# Fitting a nanobody to a DUF5615 protein

The surface this nanobody covers is a helical patch on a DUF5615 domain-containing protein from Alphaproteobacteria. Two stretches of the target, far apart in sequence, come together here, setting alanines, a leucine and a valine among charged aspartates, arginines and a glutamate.

Target sequence: MRDPFLIDECLSPDLVALAHARGYDASHVVFRGLTGTADRDLLPIIRHEGFVFVTNNAKDFLKLYARENIHAGLVIIVPGGIPAEVQVRLFAAVLDEVEAMADLVNRIVEVFSDGSVEIRDWPME

Starting nanobody, 115 residues: QLQLVESGGGLVQAGGSMRLSCAASRNIVFYFMGWHRQAPGKQRELVAKILFLIITYADSVKGRFTISRDNTKNTVYLQMNSLKVEDTAVYYCAADPVSTPELYWGQGTQVTVSS

All three binding loops take part. CDR1 rests against both stretches, CDR2 reaches the target's Asp14 and Glu85, and CDR3 meets its Val88 and Arg89. Residues are numbered sequentially along each chain, without an antibody numbering scheme. Both chains happen to have an Asp96.

Every structure and outcome here is a computed prediction, not a measurement. Each design is made from the best design so far and compared with it, and its changes carry forward only if it ranks higher.

## Design 1: L53S

The binder's Leu53, in CDR2, lies against the target's Asp14 and makes a backbone hydrogen bond to it. Would the L53S variant be expected to lose grip on the target?

Result: No, its predicted grip tightens greatly, and L53S carries forward. Ser53 keeps the backbone bond and adds a side-chain hydrogen bond to Asp14, while the binder's Val98 gains contact with the target's Arg89. A small residue probably suits this charged neighbour better than a bulky, oily leucine.

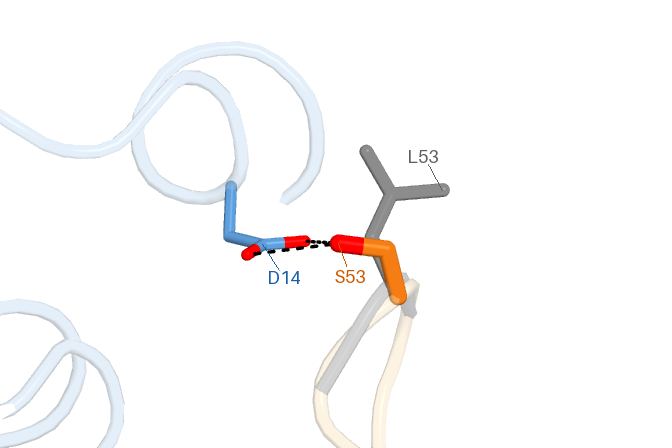
L53S beside the target's Asp14, with the old side chain in gray, the new one in orange and the target in blue. Dashes in these pictures mark polar contacts in a single prediction; a bond that most other predictions lack is treated as absent in the text.

## Design 2: K49R and S53Y

The binder's Lys49 forms a salt bridge with the target's Glu85, and its Ser53 hydrogen-bonds to the target's Asp14. Is predicted binding gained or reduced with K49R and S53Y?

Result: Reduced, by a wide margin. Arg49 keeps the bridge but sits near the target's positively charged Arg89. Tyr53 leans on the target's Asp14 and Ala17 without serine's side-chain bond. Charge repulsion, extra bulk or both could be responsible.

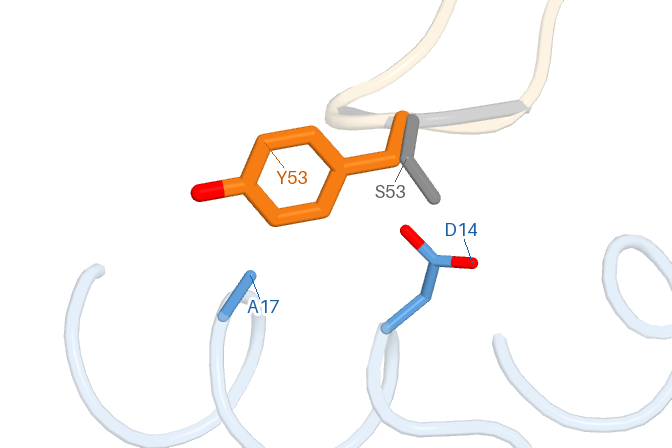
S53Y with the target's Asp14 and Ala17.

## Design 3: V29K

In CDR1, the binder's Val29 only grazes the target's Ala21. Does V29K compromise modelled binding?

Result: Yes, severely. Lys29 also just brushes Ala21, but other contacts shift. The target's Arg89 loses its backbone hydrogen bond with the binder's Pro97 and now has the binder's like-charged Lys49 nearby. These shifts may outweigh a new hydrogen bond from the binder's Ser99 to the target's Asp96.

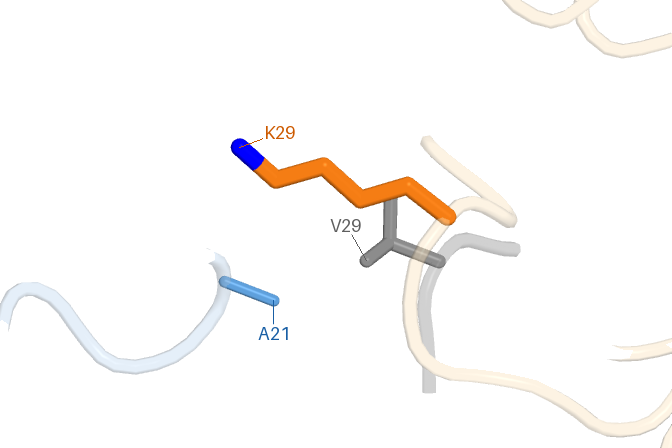
V29K with the target's Ala21.

## Design 4: F52K

The binder's Phe52 spreads its ring over the target's Asp14, Ala17 and Leu18. If F52K were made, would the nanobody be expected to lose grip?

Result: Yes, its predicted grip loosens sharply, and the variant cannot be placed reliably on the target. Lysine could in principle pair with Asp14, but its thin, charged chain is probably a poor cover for the nonpolar alanine and leucine.

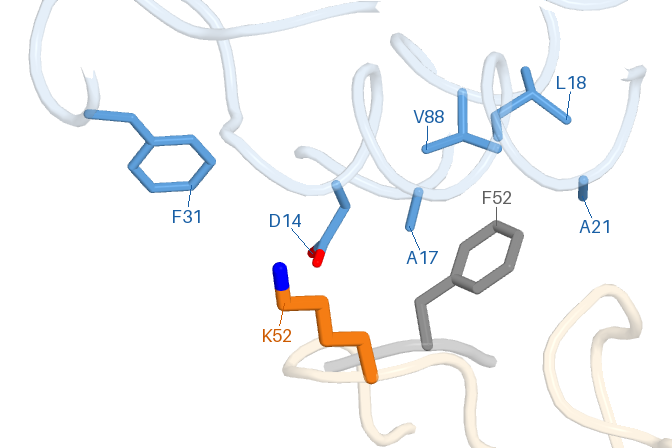
F52K among target residues including Asp14, Ala17, Leu18 and Ala21.

## Design 5: F30Y and I54Y

The binder's Phe30 touches the target's Leu18, Ala21 and Arg22, while its Ile54 meets the target's Asp14 and Ala84. Does computed binding rise or fall with F30Y and I54Y?

Result: It falls steeply, leaving no trustworthy structure. One change adds a hydroxyl and the other a whole aromatic ring. Either might crowd the interface, and their effects cannot be separated.

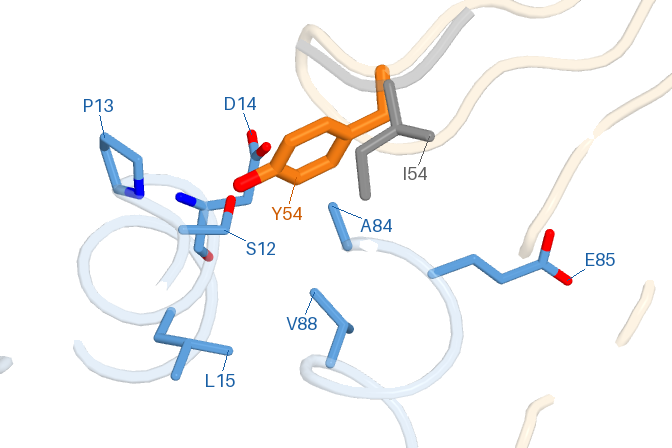
I54Y laid onto the earlier design's pose, near target residues including Asp14, Ala84, Glu85 and Val88.

## Design 6: I54V

I54V trims a single carbon from the binder's Ile54, which sits against the target's Asp14 and Ala84. Does that compromise predicted binding?

Result: Yes, badly, and the binding position becomes uncertain. Valine is also branched and hydrophobic, so the loss suggests that isoleucine's extra reach matters where the two target stretches meet.

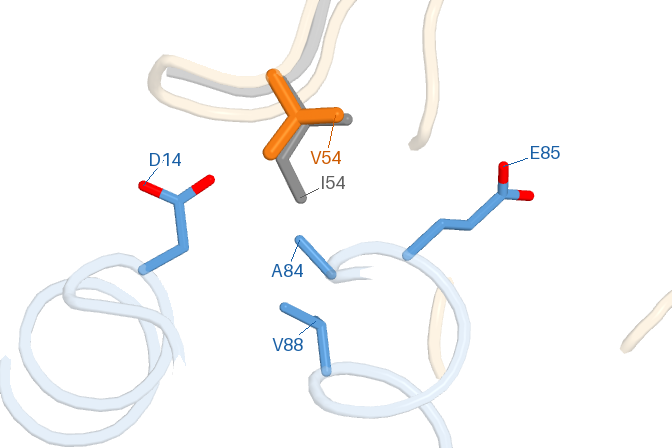
I54V with the target's Asp14, Ala84, Glu85 and Val88.

## Design 7: S99K

In CDR3, the binder's Ser99 lightly brushes the target's Ala92 and Asp96. Would S99K loosen the modelled grip?

Result: Yes, greatly. A lysine near an aspartate looks like a chance for a salt bridge, but no dependable structure emerges. The long side chain may not fit, or the target's nearby Arg22 may repel it.

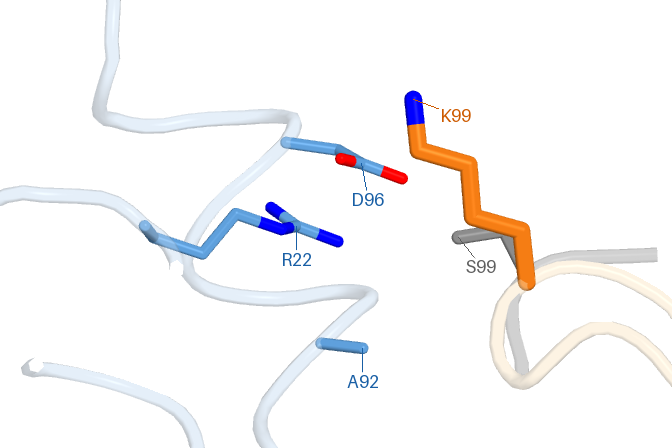
S99K with the target's Arg22, Ala92 and Asp96.

## Design 8: D96F

The binder's own Asp96 forms a salt bridge with the target's Arg89, but also lies near the target's like-charged Glu85. Is predicted binding gained or reduced with D96F?

Result: Much reduced, with no clear placement for the nanobody. Phenylalanine removes both the attraction and the possible repulsion. The salt bridge may be the more important of the two, though the ring's bulk could also hurt.

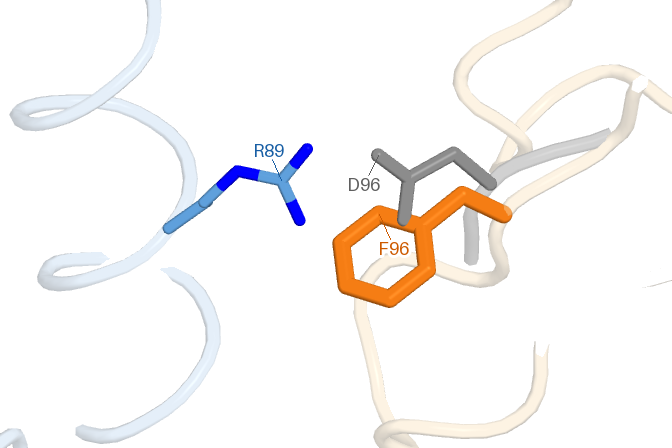
The binder's D96F laid onto the earlier design's pose, beside the target's Arg89.

## Design 9: V29F and I54N

The binder's Val29 scarcely reaches the target's Ala21, and its Ile54 rests on the target's Asp14 and Ala84. Do V29F and I54N compromise computed binding?

Result: Yes, heavily, and the complex is too uncertain to read contacts from. Polar asparagine probably cannot replace isoleucine's hydrophobic packing, but the larger residue at position 29 may share the blame.

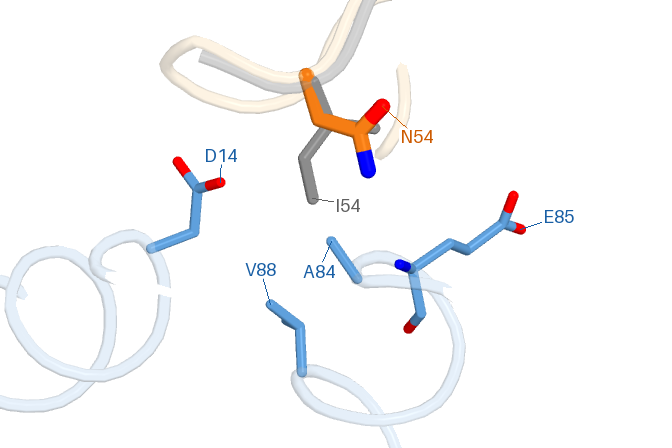
I54N laid onto the earlier design's pose, with the target's Asp14, Ala84, Glu85 and Val88.

## Design 10: D96W

D96W puts tryptophan in place of the binder's Asp96, the salt-bridge partner of the target's Arg89. Would this variant be expected to lose grip?

Result: Yes, its predicted grip is far looser, and its position is unresolved. Aromatic rings can stack against arginine, but here, as with phenylalanine, a ring seems a poor substitute for a compact negative charge.

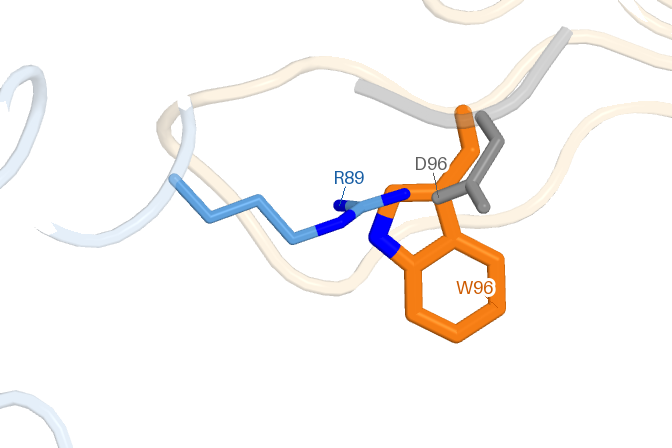
The binder's D96W laid onto the earlier design's pose, next to the target's Arg89.

## Design 11: F32Y and D96E

The binder's Phe32 lies against the target's Glu85 and Arg89, and the binder's Asp96 pairs with that same arginine. Is modelled binding strengthened or weakened by F32Y and D96E?

Result: Greatly weakened, with no reliable arrangement of the two chains. The ring and the negative charge both survive, but each side chain grows longer. Space around Arg89 may be tight, although neither change can be singled out.

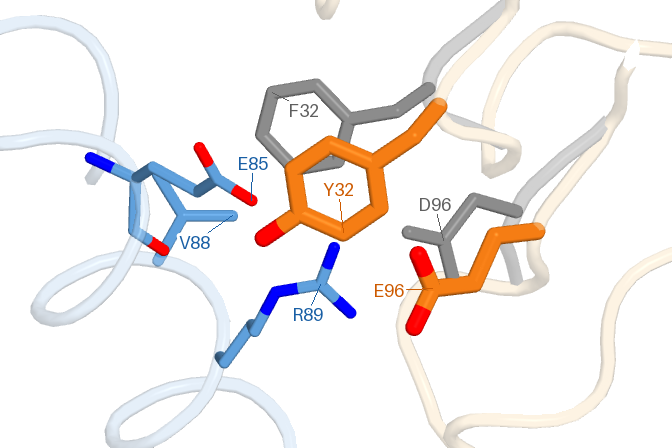
F32Y and D96E laid onto the earlier design's pose, with the target's Glu85, Val88 and Arg89.

## Design 12: F32W

F32W enlarges the ring that the binder's Phe32 presents to the target's Glu85 and Arg89. Does it compromise predicted binding?

Result: Yes, severely, and no convincing complex forms in the prediction. Being aromatic is apparently not enough here. Tryptophan's double ring may be too broad for the space that phenylalanine occupies.

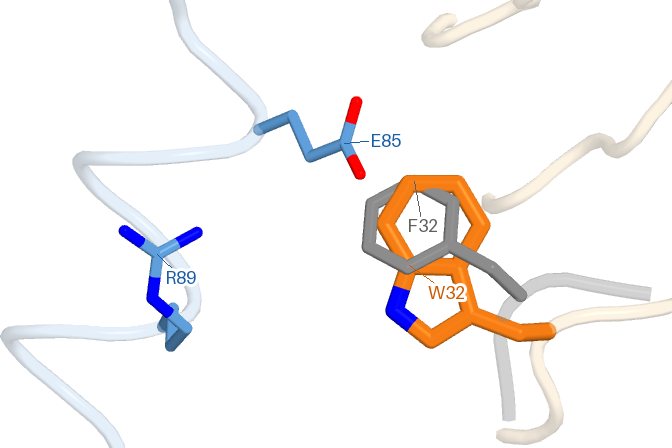
F32W with the target's Glu85 and Arg89.

## Design 13: P101G

The binder's Pro101, in CDR3, has no consistent contact with the target. If P101G were made, would the modelled grip loosen?

Result: No, it is predicted to tighten, and P101G joins L53S in the best design so far. Gly101 makes no steady contact either. The binder's Ser99 gains a hydrogen bond to the target's Asp96, while its Val98 loses both packing and a backbone bond with the target's Arg89. Replacing rigid proline with flexible glycine may let the loop settle more comfortably, since the contacts alone do not explain the gain.

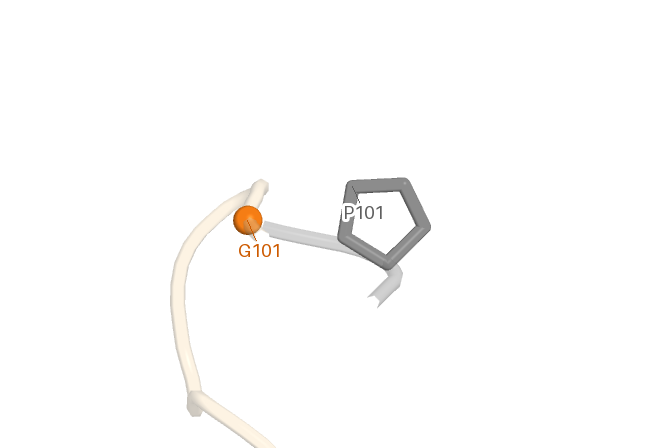
P101G, with the old binder laid onto the new pose and no target residue close enough to draw.

## Design 14: F30W and I54R

The binder's Phe30 now touches the target's Ala21 and Arg22, and its Ile54 touches the target's Asp14, Ala84 and Glu85. Is computed binding gained or reduced with F30W and I54R?

Result: Sharply reduced, and the new contacts cannot be assigned with confidence. Arginine's charge might seem to suit the two acidic neighbours, but both changes add considerable bulk, and either could disturb the fit.

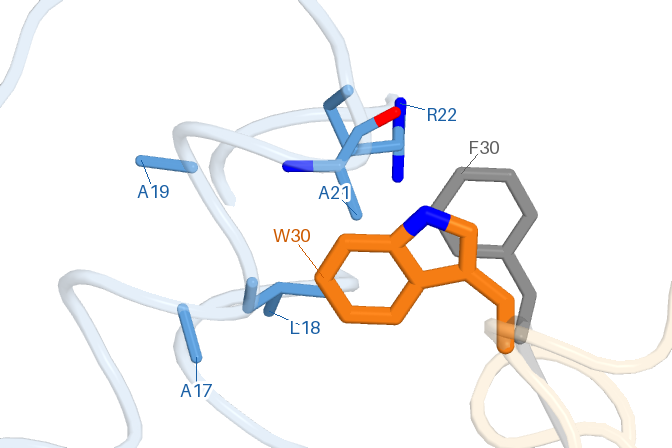
F30W laid onto the earlier design's pose, near target residues including Leu18, Ala21 and Arg22.

## Design 15: S53K and S99D

The binder's Ser53 and Ser99 hydrogen-bond to the target's Asp14 and Asp96, respectively. Do S53K and S99D compromise predicted binding?

Result: Yes, by a large margin, leaving the nanobody's placement in doubt. Asp99 would face another negative charge, and Lys53 may be too long for its site despite its complementary charge. Either could account for the loss.

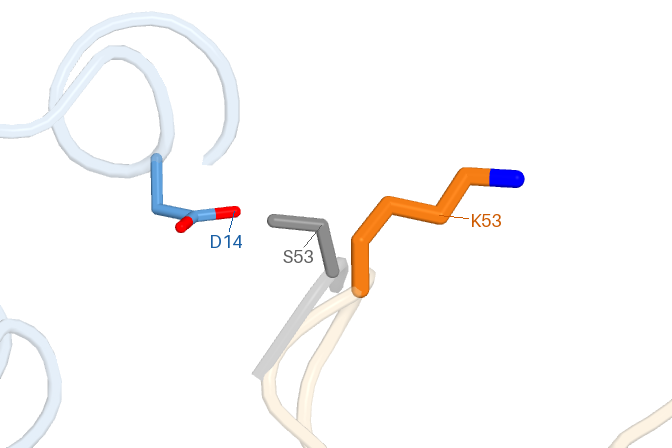
S53K laid onto the earlier design's pose, beside the target's Asp14.

## Design 16: V29Y

The binder's Val29 still makes only glancing contact with the target's Ala21. Would the V29Y variant be expected to lose grip?

Result: Yes, its predicted grip is much looser. Tyr29 does settle against Ala21, but the binder's Phe30 loses contact with the target's Arg22. The target's Arg89 trades its backbone bond with the binder's Pro97 for bonding and packing with neighbouring Val98, and lies close to the binder's positive Lys49. As with V29K, a larger side chain seems to unsettle the wider interface.

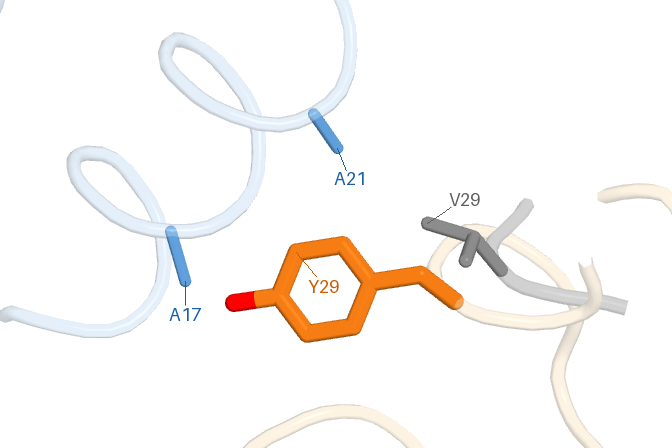
V29Y with the target's Ala17 and Ala21.

## Design 17: F30L and S53G

The binder's Phe30 rests on the target's Ala21 and Arg22, and its Ser53 makes backbone and side-chain hydrogen bonds to the target's Asp14. Is predicted binding gained or reduced with F30L and S53G?

Result: Gained, and both changes carry forward. Leu30 keeps the contacts with Ala21 and Arg22, while Gly53 retains only the backbone bond. No new contact explains the gain, and neither change can take the credit alone. Smaller residues may simply allow an easier fit, and serine's side-chain bond appears dispensable in this combination.

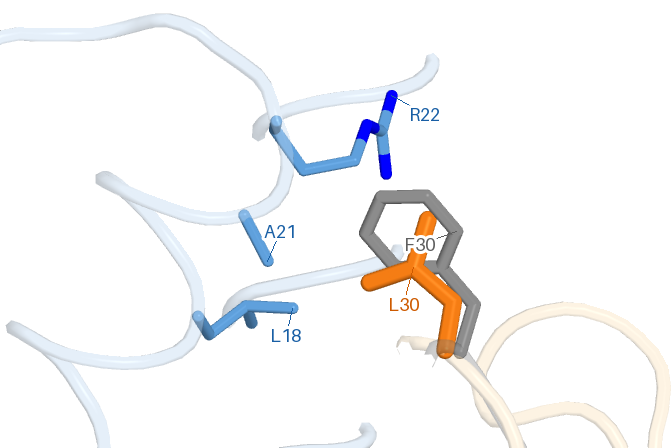
F30L with the target's Leu18, Ala21 and Arg22.

## Design 18: F32E and I54L

The binder's Phe32 contacts the target's Glu85 and Arg89, while its Ile54 sits among the target's Asp14, Ala84 and Glu85. Do F32E and I54L compromise modelled binding?

Result: Yes, severely, with no dependable structure to inspect. Glu32 would give up the ring and bring a negative charge near Glu85. Leucine matches isoleucine in size but branches differently, which could matter too.

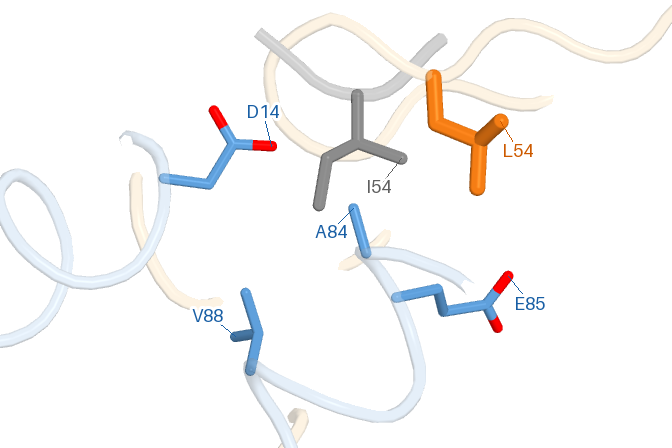
I54L with the target's Asp14, Ala84, Glu85 and Val88.

## Design 19: F32I

F32I replaces the binder's Phe32, which lies against the target's Glu85 and Arg89, with a smaller, branched hydrophobic residue. Would the predicted grip loosen?

Result: Yes, it loosens, though less drastically than with F32W. Ile32 still touches Glu85 but no longer Arg89, and a new contact between the binder's Leu51 and the target's Val88 apparently does not compensate. Phenylalanine seems well sized to span both charged side chains.

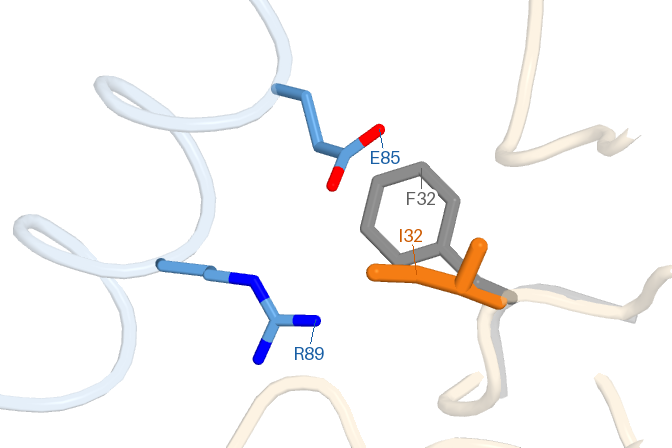
F32I with the target's Glu85 and Arg89.

## The best design overall

Design 17 ranks highest, far above the start, and its interface is predicted with confidence. It differs from the starting nanobody by F30L, L53G (by way of serine) and P101G.

Final sequence: QLQLVESGGGLVQAGGSMRLSCAASRNIVLYFMGWHRQAPGKQRELVAKILFGIITYADSVKGRFTISRDNTKNTVYLQMNSLKVEDTAVYYCAADPVSTGELYWGQGTQVTVSS

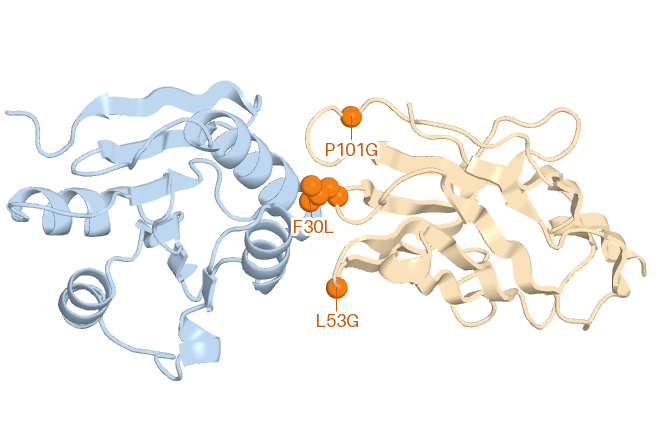
The whole final complex, with the target in pale blue, the binder in pale orange and the side chains that differ from the start as orange spheres.

## What this target wants from a binder

The predictions favor closely fitted hydrophobic side chains. The binder's Phe52 covers the target's Ala17, Leu18 and Ala21, and its Leu30 meets the target's Ala21 and Arg22. Isoleucine at binder position 54 links the two target stretches, while phenylalanine at 32 spans the target's Glu85 and Arg89, and valine at 98 rests on its Val88.

Around that packing, the favored design gives the target's charges compatible partners. The binder's Lys49 and Asp96 form salt bridges with the target's Glu85 and Arg89, respectively, and the binder's Pro97 adds a backbone bond to that arginine. Its Ser99 hydrogen-bonds to the target's Asp96. Binder position 53 does best with a small residue, serine or glycine, that keeps the backbone bond to the target's Asp14. Glycine is preferred over proline at 101, perhaps for flexibility.

The predictions argue against enlarging the binder's Val29, shortening its Ile54, replacing its Phe32 with tryptophan or isoleucine, and putting lysine at 52 or 99 or an aromatic ring at 96. On this surface they favor a close match in size and shape, and a nearby opposite charge is not reason enough to introduce a long, charged side chain.